# Shaping a nanobody against the DRBM domain of Ribonuclease 3

Our target was the double-stranded RNA-binding (DRBM) domain of Ribonuclease 3 from Bordetella pertussis. The site combined β-strands with an adjacent helical surface, mixing charged and hydrophobic side chains.

Here is the target: DAKTLLQEFLQGRKLALPQYTVVATHGAAHSQQFEVECAIPALEIKIVAPGASRRAAEQSAAKVALEAAQA

And here is the starting nanobody: EVQLVESGGGLVQPGGSLRLSCAASGRISRRQLMAWYRQAPGKGRELVAGIFLRRYINYADSVKGRFTISRDNAKNTLYLQMNSLRPEDTAVYYCAADPKVVLRGGLVREEDIDYWGQGTLVTVSS

The predicted pose of the binder on its target:
Amino acid sequence: DAKTLLQEFLQGRKLALPQYTVVATHGAAHSQQFEVECAIPALEIKIVAPGASRRAAEQSAAKVALEAAQA
Amino acid sequence: EVQLVESGGGLVQPGGSLRLSCAASGRISRRQLMAWYRQAPGKGRELVAGIFLRRYINYADSVKGRFTISRDNAKNTLYLQMNSLRPEDTAVYYCAADPKVVLRGGLVREEDIDYWGQGTLVTVSS
């Protein structure tokens, strides 16, 4: 998955692992929307992405962060 | 440390075209989100177009289909091709860069922009 791929990419370059932080939660208890920030300070990358769960938002943020890291 | 210099503005008749350029000095990463904003007299600054990783492109509804954003990473240059210009496109156009990409519901957030150019005036008038 994207989080694992991003971790492996950063470890291969001897860089610090990503930091994931929930920055917002919206909606009712049975219909929540999360926003998670994936930060990679060494590369100055900070991606905030939404998801229906914390894990889904983390995966979405990690996918874009990996694309940014590989660019 | 990063400076952005716009060029290509000018006077053009309705229906005409202009191409804006934004030359970046210093090191601009391929990771940085870049955007064009504009500000008409007496109005707030608004997003025109943003681009990140060449596949994350966003346009304001008012310019979609008429304007095209692109960037040349080798030349550290951002472009805005403006076609079918209208009087309401009259504004000072600003190049902007966000070294810390934030994607929330949309591609570009003004509060996250760290670098701004000085602006180039585009006047669309008969």
């Amino acid at each position: 998955d994207a989080k694992t791929l991003l971790q492996e990419f950063l470890q291969g370059r001897k860089l610090a692992l990503p930091q994931y932080t929930v920055v917002a939660t919206h909606g009712a208890a049975h219909s929540q929307q999360f926003e998670v920030e994936c930060a990679i300070p060494a590369l100055e990358i900070k991606i905030v992405a939404p998801g229906a769960s914390r894990r889904a938002a983390e995966q979405s943020a990690a996918k874009v962060a990996l694309e940014a890291a590989q660019a | 440390e990063v400076q952005l210099v716009e060029s290509g503005g000018g006077l053009v008749q309705p229906g005409g075209s202009l191409r804006l350029s934004c030359a970046a000095s210093g090191r601009i990463s391929r990771r940085q989100l870049m955007a064009w904003y504009r500000q008409a007299p007496g109005k707030g600054r608004e997003l025109v177009a943003g681009i990140f990783l060449r596949r994350y492109i966003n346009y304001a509804d008012s310019v979609k289909g008429r304007f095209t954003i692109s960037r040349d990473n080798a030349k550290n240059t951002l472009y805005l091709q403006m076609n079918s210009l209208r009087p309401e496109d009259t504004a000072v156009y600003y190049c902007a860069a966000d070294p810390k990409v934030v994607l929330r519901g949309g591609l570009v957030r003004e509060e996250d922009i760290d670098y701004w150019g000085q602006g180039t005036l585009v006047t669309v008038s008969s």

All the structures and outcomes you will meet were predicted by computer, and none was checked at the bench. Numbering is sequential along each chain and follows no antibody scheme. Each variant added two mutations to the best design so far, which we will call the baseline.

## The binder's three CDR loops

We began with L53G in CDR2 and V102D in CDR3, and this variant ranked lower than the starting design. Both mutations removed hydrophobic side chains, but neither design could be placed reliably on the target, so contacts could not explain the drop.

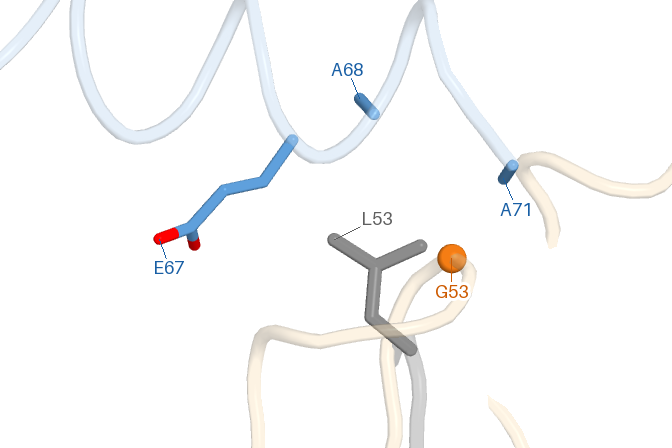
L53G near target Glu67, Ala68 and Ala71, with the old side chain in gray, the new residue in orange and target residues in blue. Dashes in these pictures mark polar contacts in a single prediction; the discussion ignores those that don't recur across predictions.

R31N in CDR1 with R104I in CDR3 was predicted to be tolerated, ranking about level with the start. Trading two arginines for an amide and a hydrocarbon left the binding mode unresolved, and the starting design remained the baseline.

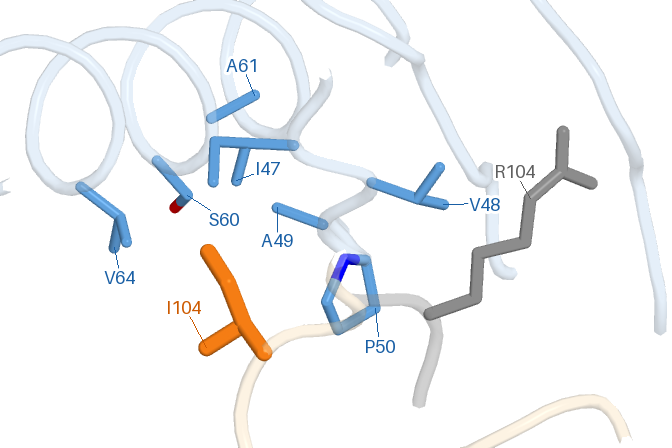
R104I near target Ile47 to Pro50 and Val64, with the old binder laid onto the new pose.

Next came V102Y and R109L, both in CDR3, and the variant ranked far higher. A defined complex emerged, with the binder's Tyr102 resting against Val48 on a target strand, while Leu109 made no lasting contact. A broad aromatic ring can cover an exposed valine, which made tyrosine the more obvious contributor, although the mutations were not separated. Both entered the baseline.

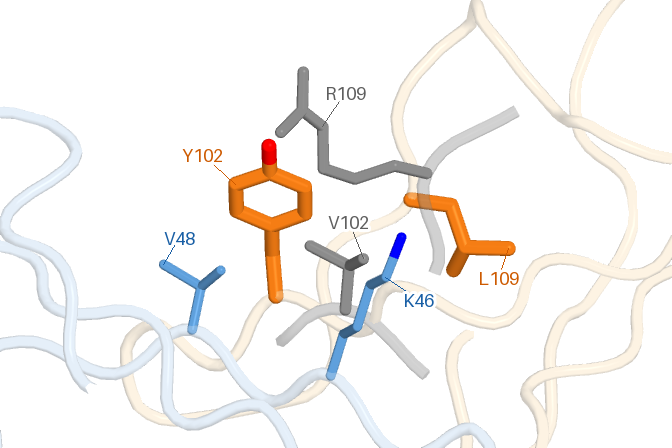
V102Y and R109L, with target Lys46 and Val48.

## Around target Glu44, Glu67 and the strand edge

Combining Q32N in CDR1 with I57T in CDR2 was predicted to be severely damaging. The binder's Gln32 had hydrogen-bonded to the backbone of target Glu44, whereas Ile57 had no regular partner. Afterwards, no reliable complex remained. Asparagine keeps the amide but is a carbon shorter, so it may have lacked the reach.

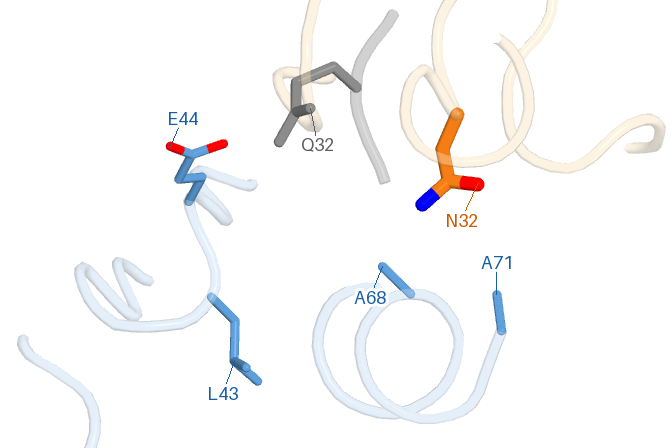
Q32N beside target Leu43, Glu44, Ala68 and Ala71.

The variant with R55S in CDR2 and G105F in CDR3 ranked far lower. Serine gave up Arg55's salt bridge to target Glu67, while Phe105 settled against target Ala49 and Pro50, where glycine had made no steady contact.

The binder also shifted. Its Val101 gained a backbone hydrogen bond with target Glu44 and contact with Ile45, and its Tyr102 met target Lys46. In CDR1, however, Arg27 lost its salt bridge and packing with target Glu44, and Arg30 lost its hydrogen bond to target Ala71. The new contacts apparently did not repay those losses.

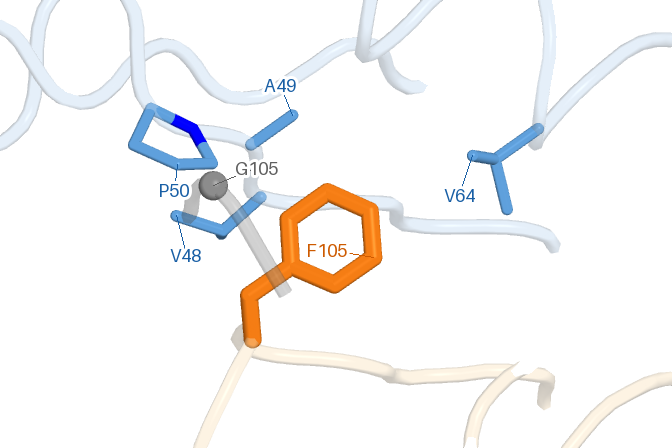
G105F near target Val48, Ala49, Pro50 and Val64, with the old binder laid onto the new pose.

Pairing G105F with P99K, also in CDR3, ranked far lower too. The binder's Pro99 had only grazed target residues 44 to 46, and the variant had no dependable placement. Proline restricts a backbone and glycine permits unusual turns, so replacing both may have changed the loop's shape.

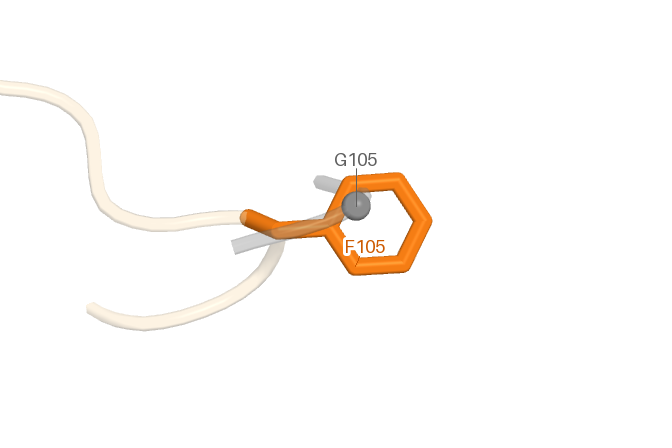
G105F, with the variant laid onto the earlier pose and no target residue close enough to draw.

R30N and Q32Y, both in CDR1, were together predicted to be advantageous. Where Gln32 had bonded to the backbone of target Glu44, Tyr32 made its own hydrogen bond to that glutamate. Tyrosine's long reach and hydroxyl donor plausibly suited an acidic partner.

Meanwhile, Asn30 gave up Arg30's packing and backbone hydrogen bond at target Ala71, and the binder's Arg27 stopped packing against Glu44. The contacts therefore explained the gain only partly, and neither mutation could take sole credit. Both were carried into the new baseline.

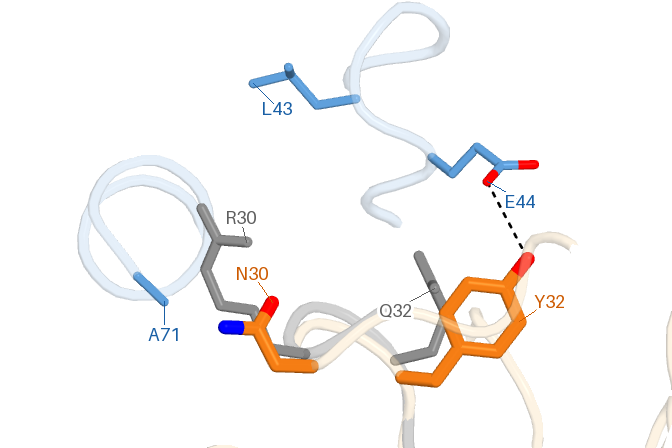
Q32Y and R30N, with target Leu43, Glu44 and Ala71.

## The hydrophobic surface between strand and helix

With F52I in CDR2 and Y102V in CDR3, the design ranked lower. Phe52 had leaned on target Ile47, but isoleucine found no steady partner. Tyr102 had covered target Val48, but valine merely brushed Lys46.

As the binder moved, its Arg31 exchanged contacts with target Ile45 and Ala68 for a hydrogen bond to the Leu43 backbone. Its Lys100 now lay against target Glu44, and its Val101 paired with that residue's backbone. The smaller side chains probably filled the interface less well than the rings had.

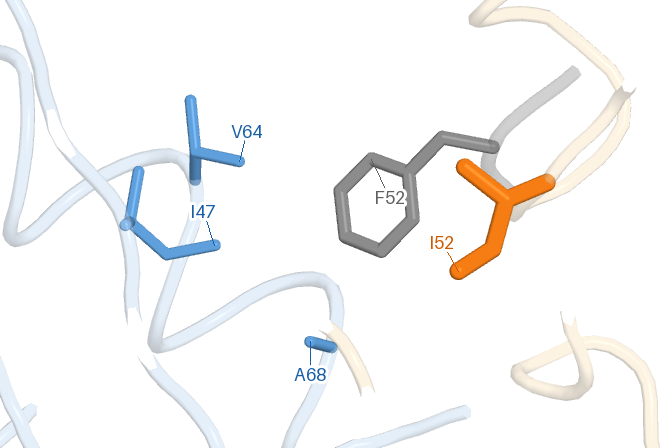
F52I near target Ile47, Val64 and Ala68.

Y32N with L53G was predicted to be strongly damaging. The binder's Tyr32 had hydrogen-bonded to target Glu44, and its Leu53 had lain against Glu67 and Ala68 on the target helix. The variant could not be docked convincingly, perhaps because shortening both side chains removed support from two loops at once.

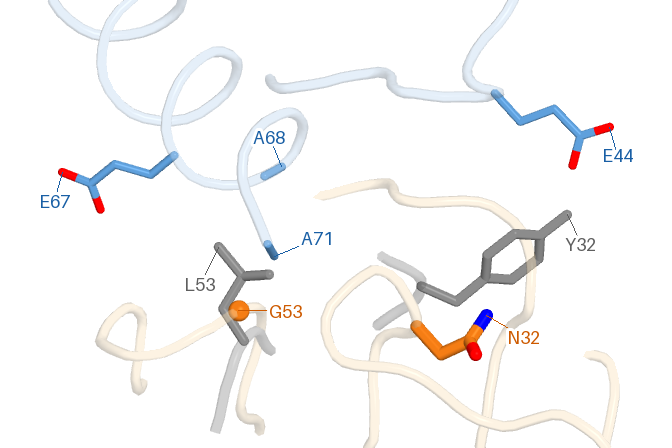
L53G and Y32N, with target Glu44, Glu67, Ala68 and Ala71.

## The helix end and the CDR3 strand pairing

R31L in CDR1 plus V101M in CDR3 ranked far lower. Consider what the original residues had been doing. Arg31 lay against target Leu43, Ile45 and Ala68 while hydrogen-bonding to the backbones of Ala68 and Ala69. Val101 paired backbone to backbone with target Lys46 and Val48 and touched Ile47.

No trustworthy complex survived the mutations. Leucine has no side-chain hydrogen-bond donors, and methionine lacks valine's strand-favoring β-branch, so either could have contributed.

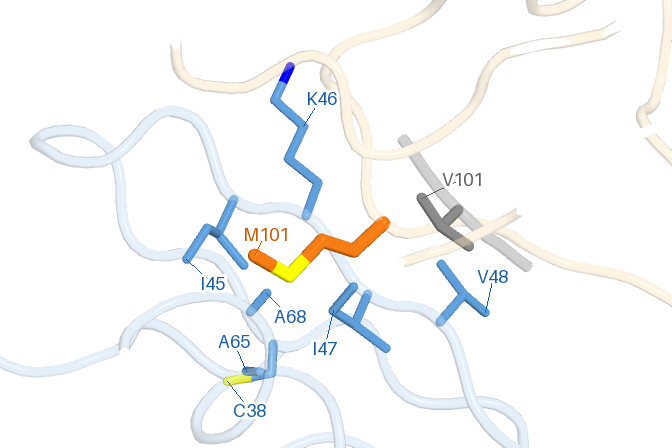
V101M near target Ile45 to Val48 and Ala68, with the variant laid onto the earlier pose.

The CDR1 pair N30I and R31F was predicted to be highly damaging. The binding mode became uncertain, and since Asn30 had no stable contact to lose, suspicion fell on position 31. Phenylalanine offered hydrophobic surface, but nothing to replace arginine's hydrogen bonds at the end of the target helix.

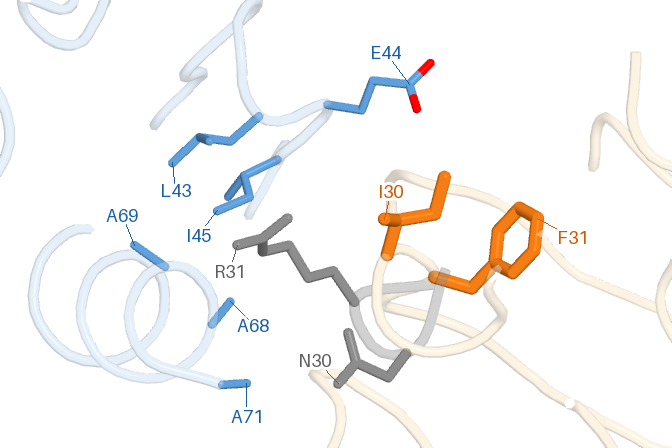
R31F and N30I near target Leu43, Ile45, Ala68 and Ala69, with the variant laid onto the earlier pose.

Two histidines in CDR3, Y102H and R104H, sent the ranking far lower. Tyr102 had covered target Val48, and Arg104 had formed a salt bridge with target Glu35. The variant had no clear placement. Histidine is smaller than either residue and mostly uncharged at neutral pH, so it probably served neither role well.

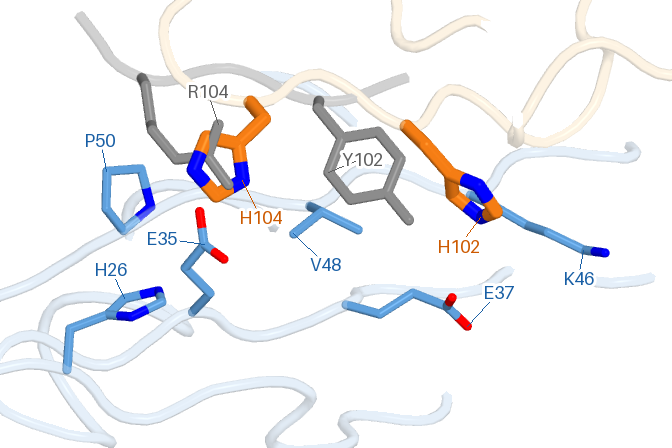
R104H and Y102H near target Glu35, Glu37, Lys46 and Val48, with the variant laid onto the earlier pose.

For R31Y with R55K, the prediction was severe damage. Arg31 had held the end of the target helix and Arg55 had paired with its Glu67, but the complex was now poorly defined. Tyrosine's single hydroxyl may not have replaced arginine's several donors. Lysine kept the charge, though with less reach and a different hydrogen-bonding geometry.

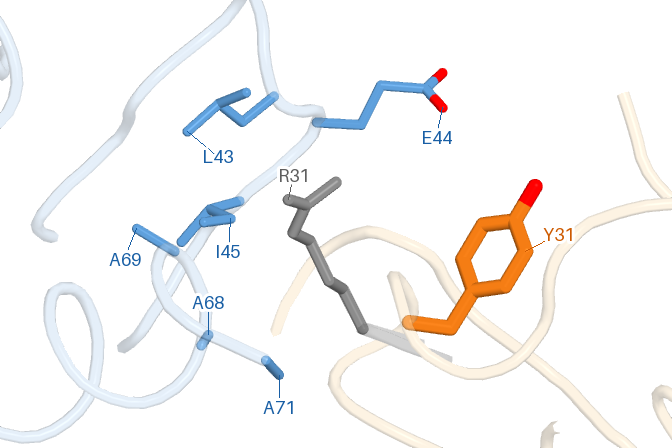
R31Y near target Leu43, Ile45, Ala68 and Ala69, with the variant laid onto the earlier pose.

The CDR3 variant Y102D with L103Q ranked far lower. Next to Tyr102, the binder's Leu103 had made a backbone hydrogen bond with target Val48 and nestled against Val64. No convincing arrangement remained. Glutamine could in principle keep the backbone bond, so the likelier problem was setting charged and polar side chains against two valines.

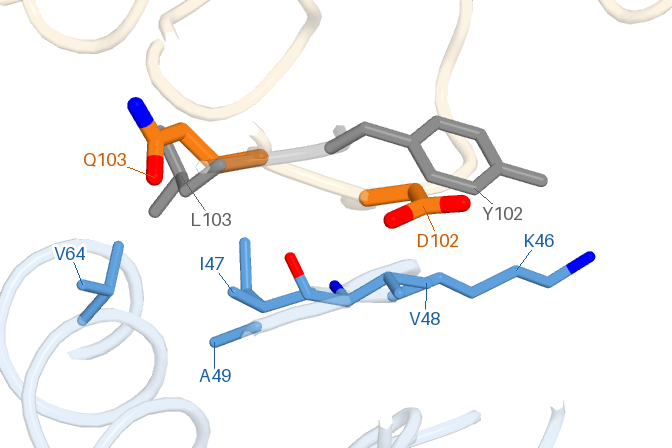
L103Q and Y102D near target Lys46 to Ala49 and Val64, with the variant laid onto the earlier pose.

R31F together with V101L was predicted to be very damaging. The binder again had no reliable position. Phenylalanine could not reproduce Arg31's bonds to the target helix, and leucine, though chemically close to valine, is larger and branches farther out, which may have disturbed the strand pairing beside target Ile47.

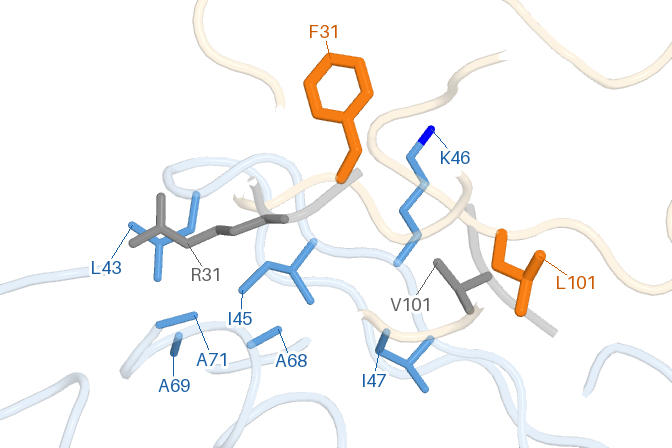
R31F and V101L near target Ile45, Lys46, Ile47 and Ala68, with the variant laid onto the earlier pose.

## Target Glu67 and its helical neighbors

R55S combined with P99K ranked lower. Ser55 lost the salt bridge to target Glu67, while Lys99, like proline, only skimmed target Glu44 and Lys46. The binder's Arg31 gained a hydrogen bond to the backbone of target Leu43, and its Leu103 gained contact with target Ile47 and Ala49, apparently without compensating.

Recall that each mutation had fared much worse alongside G105F. That cast suspicion on Phe105, although the baseline had changed in between.

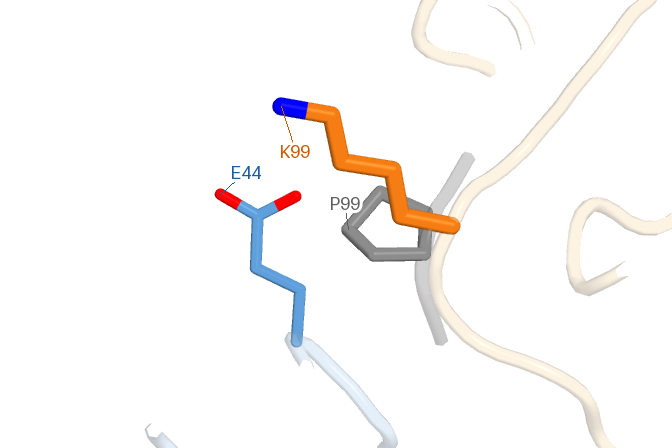
P99K beside target Glu44.

The variant carrying R31W and Y102R ranked far lower. It put a ring where arginine had bonded to the target helix, and a charge where tyrosine had covered target Val48. No well-defined complex resulted, suggesting that these two spots called for different chemistry.

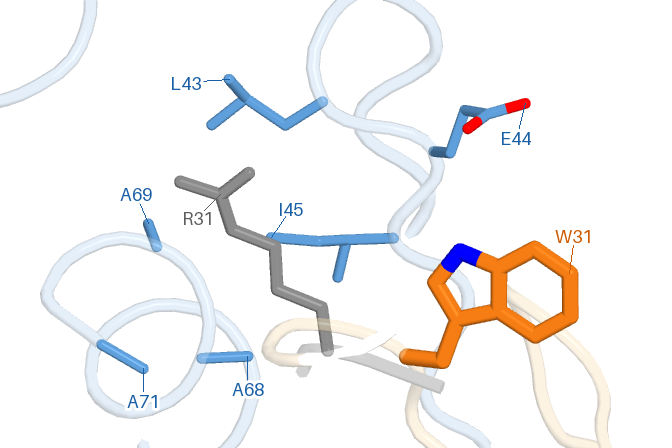
R31W near target Leu43, Ile45, Ala68 and Ala69, with the variant laid onto the earlier pose.

## The interface as a whole

The best design carried R30N, Q32Y, V102Y and R109L. It ranked far higher than the start, and its interface was predicted with moderate confidence.

Its sequence was: EVQLVESGGGLVQPGGSLRLSCAASGRISNRYLMAWYRQAPGKGRELVAGIFLRRYINYADSVKGRFTISRDNAKNTLYLQMNSLRPEDTAVYYCAADPKVYLRGGLVLEEDIDYWGQGTLVTVSS

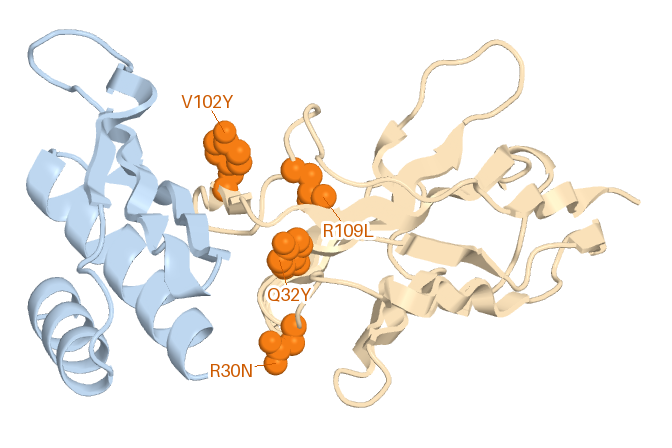
The final complex, with the target in pale blue, the binder in pale orange and side chains that differ from the start as orange spheres.

So what did this target want? The predictions favored a CDR3 that paired with the target strand at Lys46 and Val48 through the backbones of Val101 and Leu103. Hydrophobic side chains covered that region: the binder's Val101 and Phe52 on target Ile47, Tyr102 on Val48, and Leu103 and Tyr56 on Val64. Its Leu53 extended the packing along the helix.

Around that core, they favored positive charges and hydrogen-bond donors facing the target's glutamates. The binder's Arg27 and Tyr32 met Glu44, Arg55 and Tyr56 met Glu67, Lys100 met Glu37, and Arg104 met Glu35, although positions 27, 56 and 100 were never varied. At binder position 31, they favored arginine, which both packed against the target and bonded to the end of its helix.

Because mutations always came in pairs, advice on any single position remained an inference. With that caution, the predictions argued against giving the binder leucine or aromatics at 31, short side chains at 32, 53 or 55, larger ones at 101 or 105, or a charge at 102.